# Fitting a minibinder to the helical face of FliS

The surface this binder covers on the flagellar secretion chaperone FliS is mostly helical. Leucines and a methionine form a greasy patch, glycines leave stretches of backbone open to approach, and charged side chains lie nearby. The 94-residue minibinder meets it with its third and fourth helices and a trailing loop.

Target sequence: MNAMRALSQYQKVDSHAQTSEATPHRLVQMLMQGSLDRMAQAKGALSRGQVAQKGEMLGKAVAIIGGLRQGLDPSKTANEKSVKDLDDLYAYMSGRLTEANIKNDPQLIDEVARLMITVKSGWDAIANHDSALPA

Starting binder: SELEQTKKDKEKLEKAFKAVKDSGGKDEKAAEEFAKQAEKIIERNKDKADPEYIEEGRKQLEKFKKAKDKGTVDVAWTIVLLQFILLLLPDDSN

Structure prediction before any mutation:
């Protein structure tokens, strides 16, 4: 359930940054999927011995995770456990992908992919609620 | 080539983003340049990228332009938008 609580923080950041436009829910969905696609491409490249391509794909995945972290409300990462937990999870994921890149270890890529699937599943579950909730 | 153009598009967008970041989102001309480069990427890739991704990019870029006009550009969300626009570029490895 931590994923559902943590993901509500993206909604708060969007509201806090208010530009009078709708939530960036679809944007975040597509970023999460993009990171998964890059992890899959990196694992495929690694299985084919394409170390440079693997490094490029893992670098892109880490950059996407960095973008997702920046979407969190920084004033709440120290003050709300669920927001801090999600930020810590993203930091962990980035570190594990960096380690996977150094060690050419596909099992670390798999670990991070499973974590991102869990986070995305929680985000997908609240997709239309926020755009349909009372304005 | 497509690889060369992709590299150019990425470099220009990231350079424009750096100007937005360095000004804390307060430099309207920097934000306008970022929006211009993002729009070029969307248009160049509109027939190659997933149409849903193109449509979301246009929607989010329009929101960014409104924030620019109001002087309310948020650097954190510009980072998110940057990463999304980069997803529209063809993969070098494909």
């Amino acid at each position: 359930m931590n994923a559902m609580r943590a993901l509500s923080q993206y909604q708060k950041v969007d509201s806090h940054a208010q530009t009078s436009e709708a939530t960036p829910h679809r944007l975040v969905q597509m970023l999460m999927q993009g990171s998964l696609d890059r992890m899959a491409q990196a694992k495929g490249a690694l299985s084919r011995g394409q170390v440079a391509q693997k490094g490029e794909m893992l670098g892109k995945a880490v950059a996407i995770i960095g973008g997702l972290r920046q979407g969190l409300d920084p004033s709440k990462t120290a003050n709300e456990k669920s927001v801090k937990d999600l930020d810590d999870l993203y930091a962990y994921m980035s570190g594990r992908l960096t380690e996977a890149n150094i060690k050419n270890d596909p099992q670390l890529i798999d670990e991070v992919a499973r974590l991102m699937i869990t986070v995305k599943s929680g985000w997908d579950a609240i997709a239309n609620h926020d755009s349909a909730l009372p304005a | 080539s497509e690889l060369e153009q992709t590299k150019k598009d990425k470099e220009k967008l990231e350079k424009a983003f750096k100007a937005v970041k360095d000004s804390g989102g307060k430099d309207e001309k920097a934000a306008e340049e970022f929006a211009k480069q993002a729009e070029k990427i969307i248009e160049r890739n509109k027939d190659k990228a997933d149409p849903e991704y193109i449509e979301e990019g246009r929607k989010q870029l329009e929101k960014f332009k409104k924030a620019k006009d109001k002087g309310t550009v948020d650097v954190a969300w510009t980072i998110v938008l940057l990463q999304f626009i980069l997803l529209l570029l063809p993969d070098d490895s494909n």

All structures and binding outcomes here come from computation, and none has been measured. Each variant is compared with the baseline, the best design so far, and a substitution is carried forward only when it makes a new baseline. Substitutions are always in the binder.

## 1. Alanine in place of Lys63

Lys63, in helix 3, donates a hydrogen bond to the backbone of the target's Ala22. With alanine there, the design ranks about the same.

Ala63 only grazes the target's Gln18, Thr19 and Ala22. Meanwhile, binder Glu52 gains contact with target Met30, and binder Tyr53 forms hydrogen bonds to the target backbone at Met30 and Gly34. These may offset the lost bond.

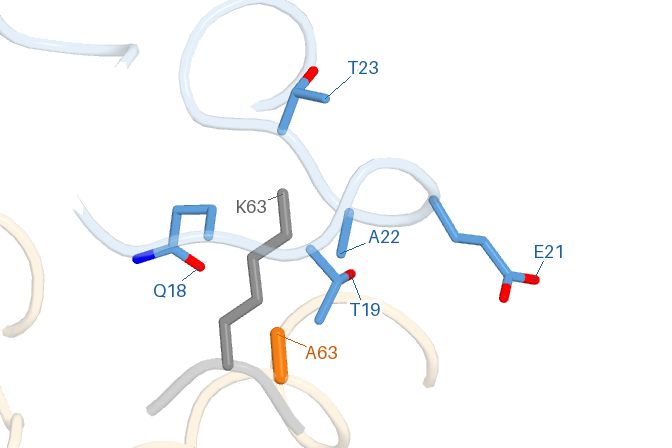
Alanine (orange) in place of Lys63 (gray), with target residues including Gln18, Thr19 and Ala22 in blue. Only one of the repeated predictions is pictured each time, with dashes for its possible hydrogen bonds; the description keeps to bonds found in a majority of the models.

## 2. Isoleucine in place of Tyr53

Tyr53, also in helix 3, rests against the target's Met30. Isoleucine is predicted to weaken binding greatly.

The binder can no longer be placed reliably on the target. Aromatic rings pair well with methionine, and a shorter, branched side chain probably cannot supply the same broad surface.

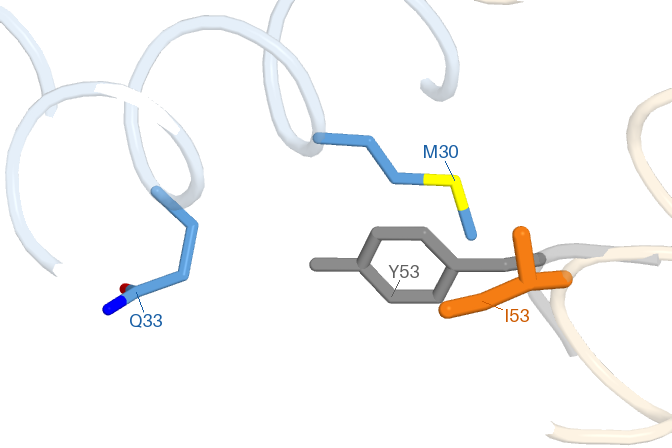
Isoleucine in place of Tyr53, with the target's Met30 and Gln33.

## 3. Glutamine in place of Val80

Val80 sits in helix 4 and touches the target's Leu27. The glutamine variant ranks better and becomes the baseline.

Gln80 reaches target Leu31 and forms a hydrogen bond to the backbone of target Gly67. The binder also shifts, bringing its Gln60 against target Pro24. A longer side chain with a polar tip may suit a spot where leucines adjoin exposed backbone.

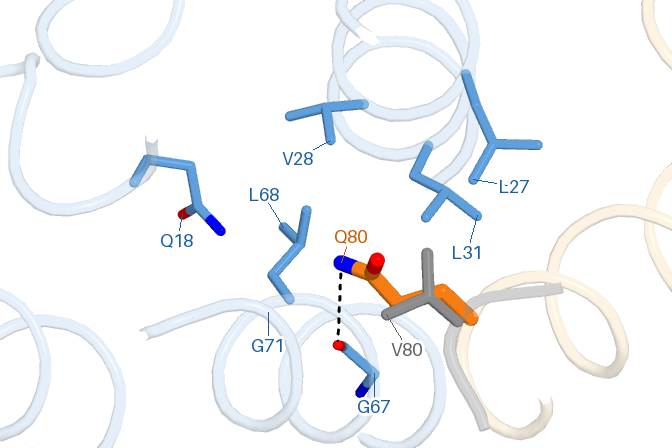
Glutamine in place of Val80, with the target's Leu27, Leu31 and Gly67.

## 4. Threonine in place of Gln80

Gln80 now spans the target's Leu31 and Gly67. The modelled interaction gets weaker with threonine.

Thr80 lies against target Gly67 and makes hydrogen bonds to the backbone there and at Gly71, but misses Leu31. Binder Phe84 picks up that leucine and binder Glu56 meets target Leu27, while binder Gln60 leaves target Pro24. Reach seems to matter more here than hydrogen bonding.

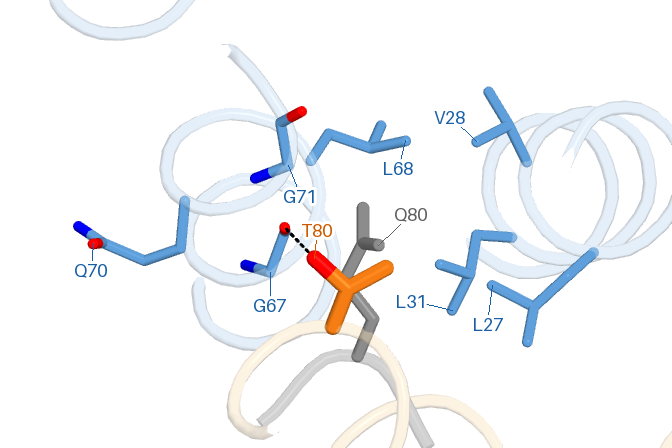
Threonine in place of Gln80, with the target's Leu31, Gly67 and Gly71.

## 5. Valine in place of Glu56

The binder's Glu56, in helix 3, lies along the target's Arg26 and Met30. Valine ranks far worse.

It keeps Met30 and touches target Ala22, but loses Arg26. Glutamate probably fits because it offers both a carbon stem for the methionine and a negative charge near the arginine. Valine is also less comfortable in a helix.

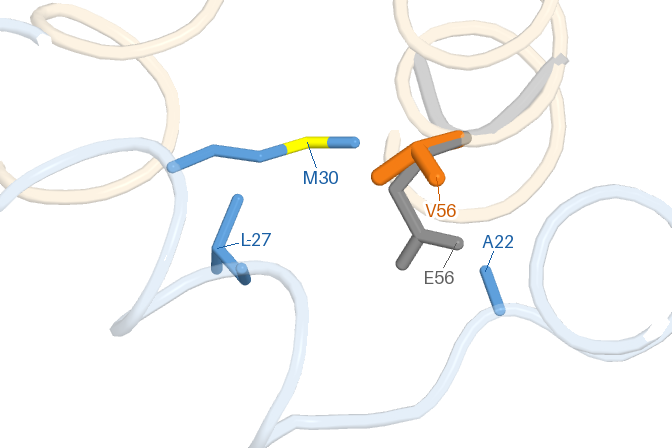
Valine in place of Glu56, with the old binder laid onto the new pose beside the target's Ala22, Leu27 and Met30.

## 6. Leucine in place of Trp77

Trp77, in helix 4, leans on the target's Pro24. Predicted binding is much weaker with leucine.

No dependable arrangement of the complex emerges. Proline often stacks well on an aromatic face, so the loss of tryptophan's wide ring is a plausible cause.

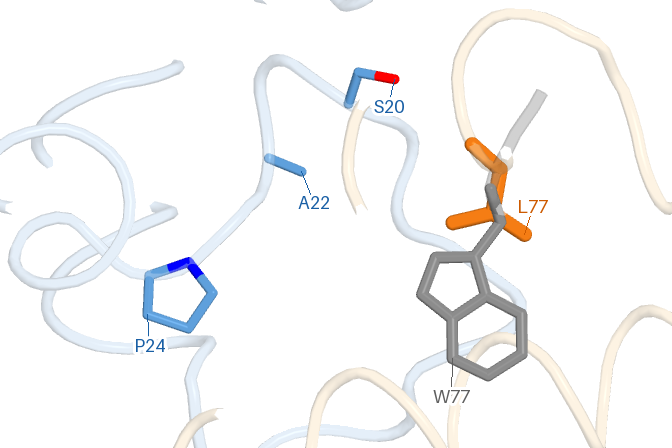
Leucine in place of Trp77, with the target's Ser20, Ala22 and Pro24.

## 7. Valine in place of Leu87

Further along helix 4, Leu87 nestles against the target's Leu31 and Gly34. This substitution is predicted to weaken binding.

Val87 loses both contacts, although its backbone forms a hydrogen bond with target Arg38. Valine is likely too short to fill the shallow hollow over the glycine.

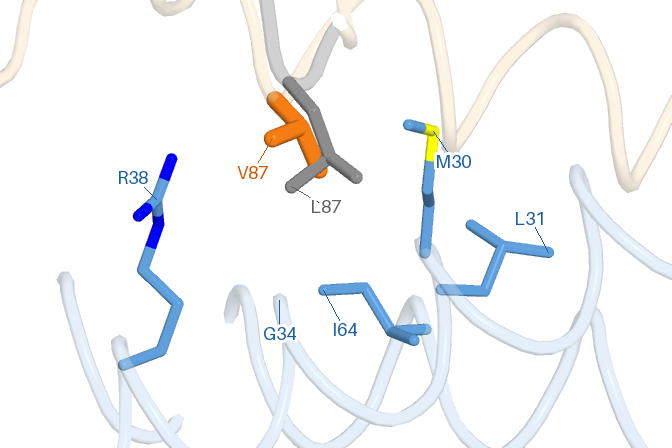
Valine in place of Leu87, with the target's Leu31, Gly34 and Arg38.

## 8. Glutamate in place of Gln80

Gln80 touches the target's Leu31 and bonds to its Gly67 backbone. Glutamate leaves the ranking essentially unchanged, so glutamine stays.

Glu80 contacts target Leu31 and Gly71 without the hydrogen bond, and binder Phe84 also meets Leu31. Glutamate and glutamine are nearly identical in shape, which suggests that shape counts for more than that bond.

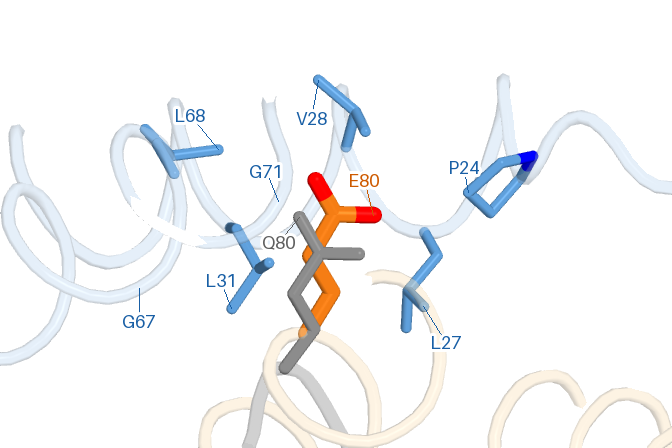
Glutamate in place of Gln80, with the target's Leu31, Gly67 and Gly71.

## 9. Asparagine in place of Asp92

Asp92, in the trailing loop, just brushes the target's Glu56. The modelled interaction holds about steady with asparagine.

Asn92 forms a hydrogen bond to that glutamate. Trading a like charge for a donor looks attractive, but may be worth little in a loop that is probably mobile and surrounded by water.

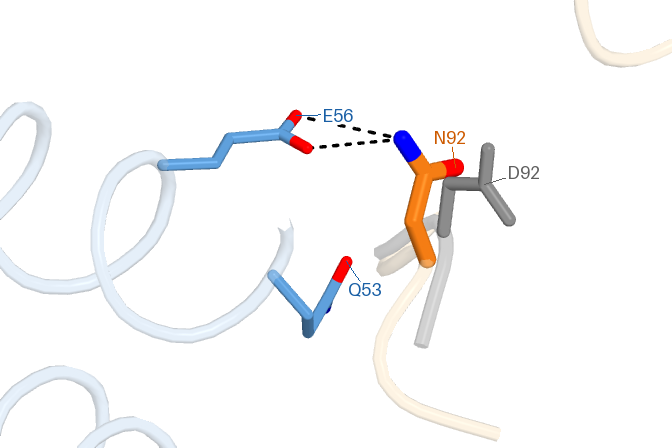
Asparagine in place of Asp92, with the target's Gln53 and Glu56.

## 10. Threonine in place of Ser93

Next in the loop, Ser93 makes only glancing contact with the target's Gln53. Threonine ranks about level with the baseline.

Thr93 finds no lasting partner on the target, so its extra methyl group presumably has little to act on.

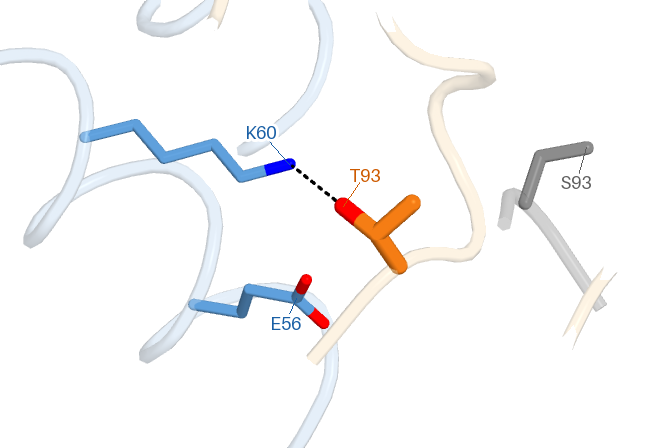
Threonine in place of Ser93, with the old binder laid onto the new pose beside the target's Glu56 and Lys60.

## 11. Tryptophan in place of Leu87

Leu87 occupies the space by the target's Leu31 and Gly34. With tryptophan, the design ranks far worse.

The binder's position becomes too uncertain to read contacts from. The double ring is probably too bulky, and together with the valine result this points to a narrow size preference.

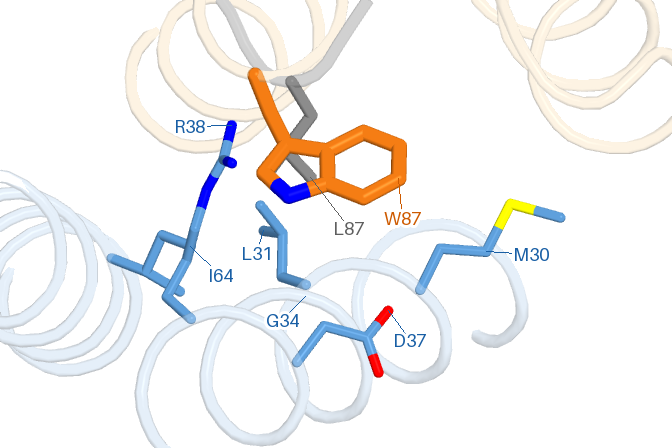
Tryptophan in place of Leu87, with the target's Leu31, Gly34 and Ile64.

## 12. Arginine in place of Gln80

The baseline's Gln80 still bridges target Leu31 and the Gly67 backbone. Arginine is predicted to weaken binding.

Arg80 touches target Leu31 and Gly71 and bonds to the backbone of target Leu68, while binder Leu87 loses Leu31. Reaching that leucine is evidently not enough: arginine's extra length or positive charge may disturb the fit.

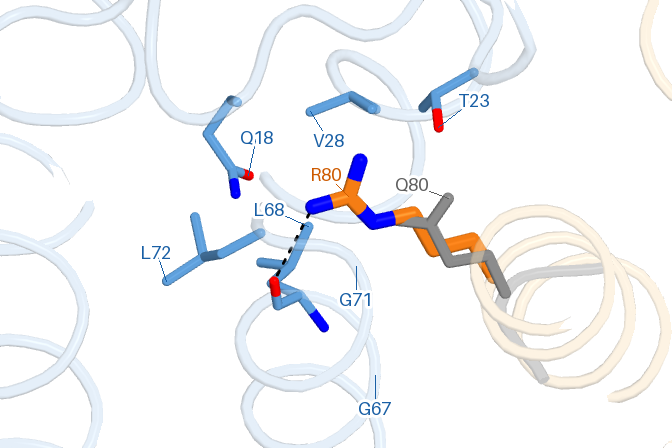
Arginine in place of Gln80, with the target's Gly67, Leu68 and Gly71.

## 13. Alanine in place of Ile79

Ile79, in helix 4, sits against the target's Gln70. The modelled interaction gets stronger with alanine, which joins Gln80 in the baseline.

Ala79 still touches Gln70, and binder Gln80 loses its hydrogen bond to target Gly67. These contacts do not explain the gain. Alanine's preference for helices, or reduced crowding, might contribute.

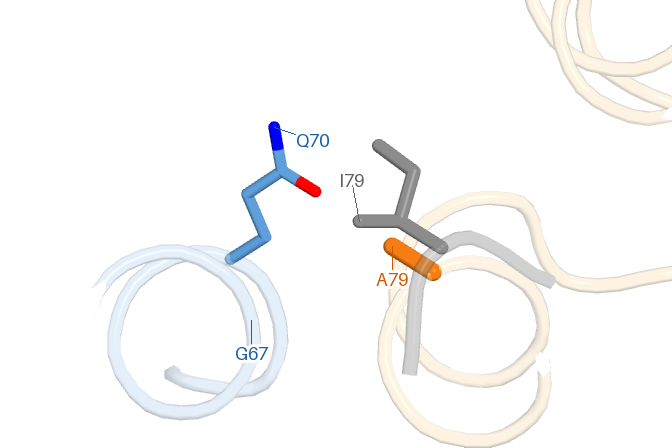
Alanine in place of Ile79, with the target's Gly67 and Gln70.

## 14. Alanine in place of Lys63, on the current baseline

In this baseline, Lys63 has no persistent contact with the target. Alanine is now predicted to strengthen binding and is carried forward.

Ala63 itself only skims target Ala22, but the binder shifts. Its Lys59 meets Ala22, and its Tyr53 and Gln60 form hydrogen bonds to the target backbone at Met30 and Thr23, respectively. Binder Leu87 loses target Leu31, and binder Asp91 loses a bond to target Gln41. Removing an idle lysine may let helix 3 settle, whereas in variant 1 the same substitution cost a hydrogen bond.

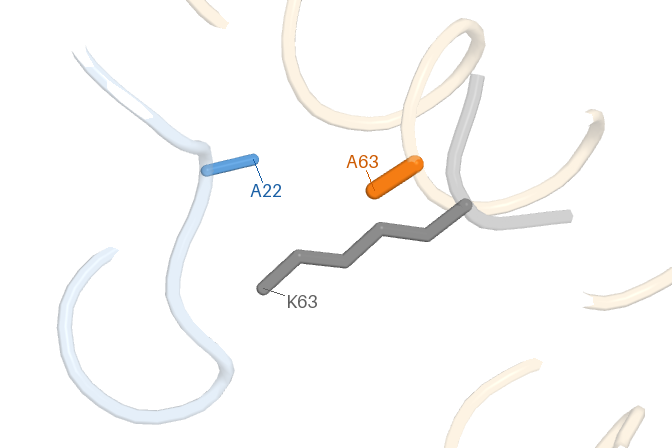
Alanine in place of Lys63, with the target's Ala22.

## 15. Glutamate in place of Gln60

Gln60, in helix 3, contacts the target's Ala22 and Leu27 and bonds to its Thr23 backbone. The glutamate variant ranks worse.

Glu60 keeps only Leu27. Binder Trp77 gains contact with that leucine, while binder Ser93 loses its hydrogen bonds to target Glu56. Glutamate cannot donate a hydrogen bond to a backbone carbonyl, which likely accounts for part of the drop.

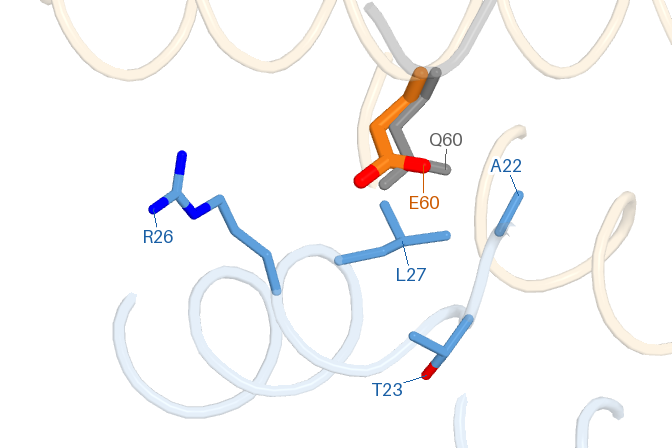
Glutamate in place of Gln60, with the target's Ala22, Thr23 and Leu27.

## 16. Leucine in place of Gln83

Gln83, in helix 4, rests on the target's Ala63. With leucine, the modelled interaction gets weaker.

Leu83 keeps that contact, and binder Gln80 regains its bond to target Gly67. However, binder Ala76 and Gln80 both lose target Gly71, and binder Ala79 loses target Gln70. The branched side chain may nudge this stretch of helix away.

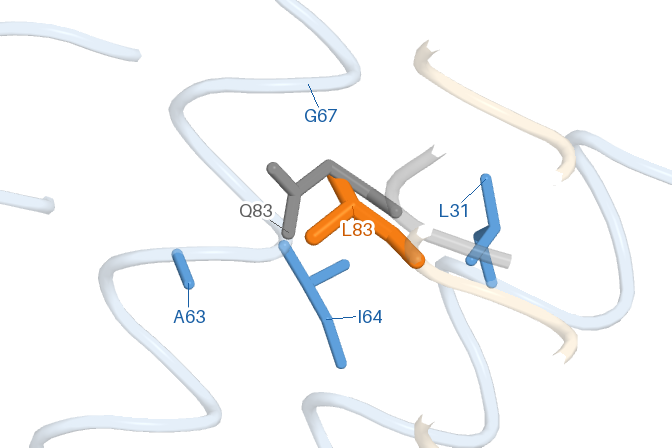
Leucine in place of Gln83, with the target's Ala63, Ile64 and Gly67.

## The resulting design

The best design is variant 14, with alanine in place of Lys63, alanine in place of Ile79 and glutamine in place of Val80. It ranks far better than the start, and its interface is predicted with confidence.

Final binder: SELEQTKKDKEKLEKAFKAVKDSGGKDEKAAEEFAKQAEKIIERNKDKADPEYIEEGRKQLEAFKKAKDKGTVDVAWTAQLLQFILLLLPDDSN

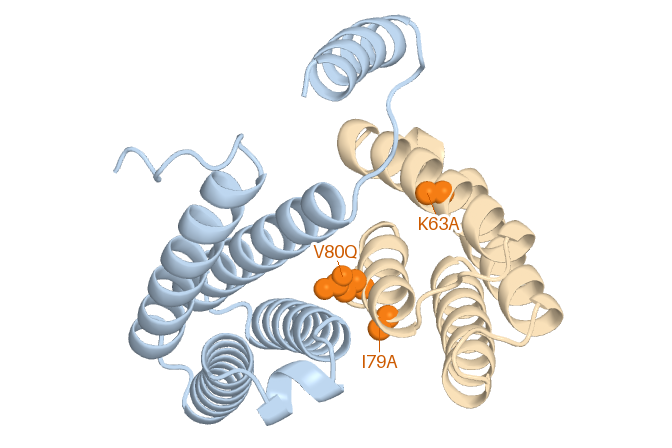
The whole final complex, with the target in pale blue, the binder in pale orange and side chains that differ from the start as orange spheres.

## What FliS wants from a binder

The predictions favor aromatic anchors at binder positions 53 and 77, where smaller aliphatic residues cost a great deal. They also favor glutamate at 56, beside the target's Arg26 and Met30, and leucine at 87 over either valine or tryptophan. Binder Phe84 covers the greasy patch, while binder Glu52 and Asp91 form salt bridges with target Arg26 and Lys60, though no variant tests these three.

At binder position 80, glutamine or glutamate is preferred to short branched residues or arginine. Glutamine also outranks glutamate at 60 and leucine at 83. Alanine is favored at 79, and at 63 once the other two substitutions are present. The substitutions tried at loop positions 92 and 93 make little difference.

Above all, the predictions argue against shrinking the aromatic anchors, putting valine at 56, overfilling position 87, or assuming that an added hydrogen bond makes a better design.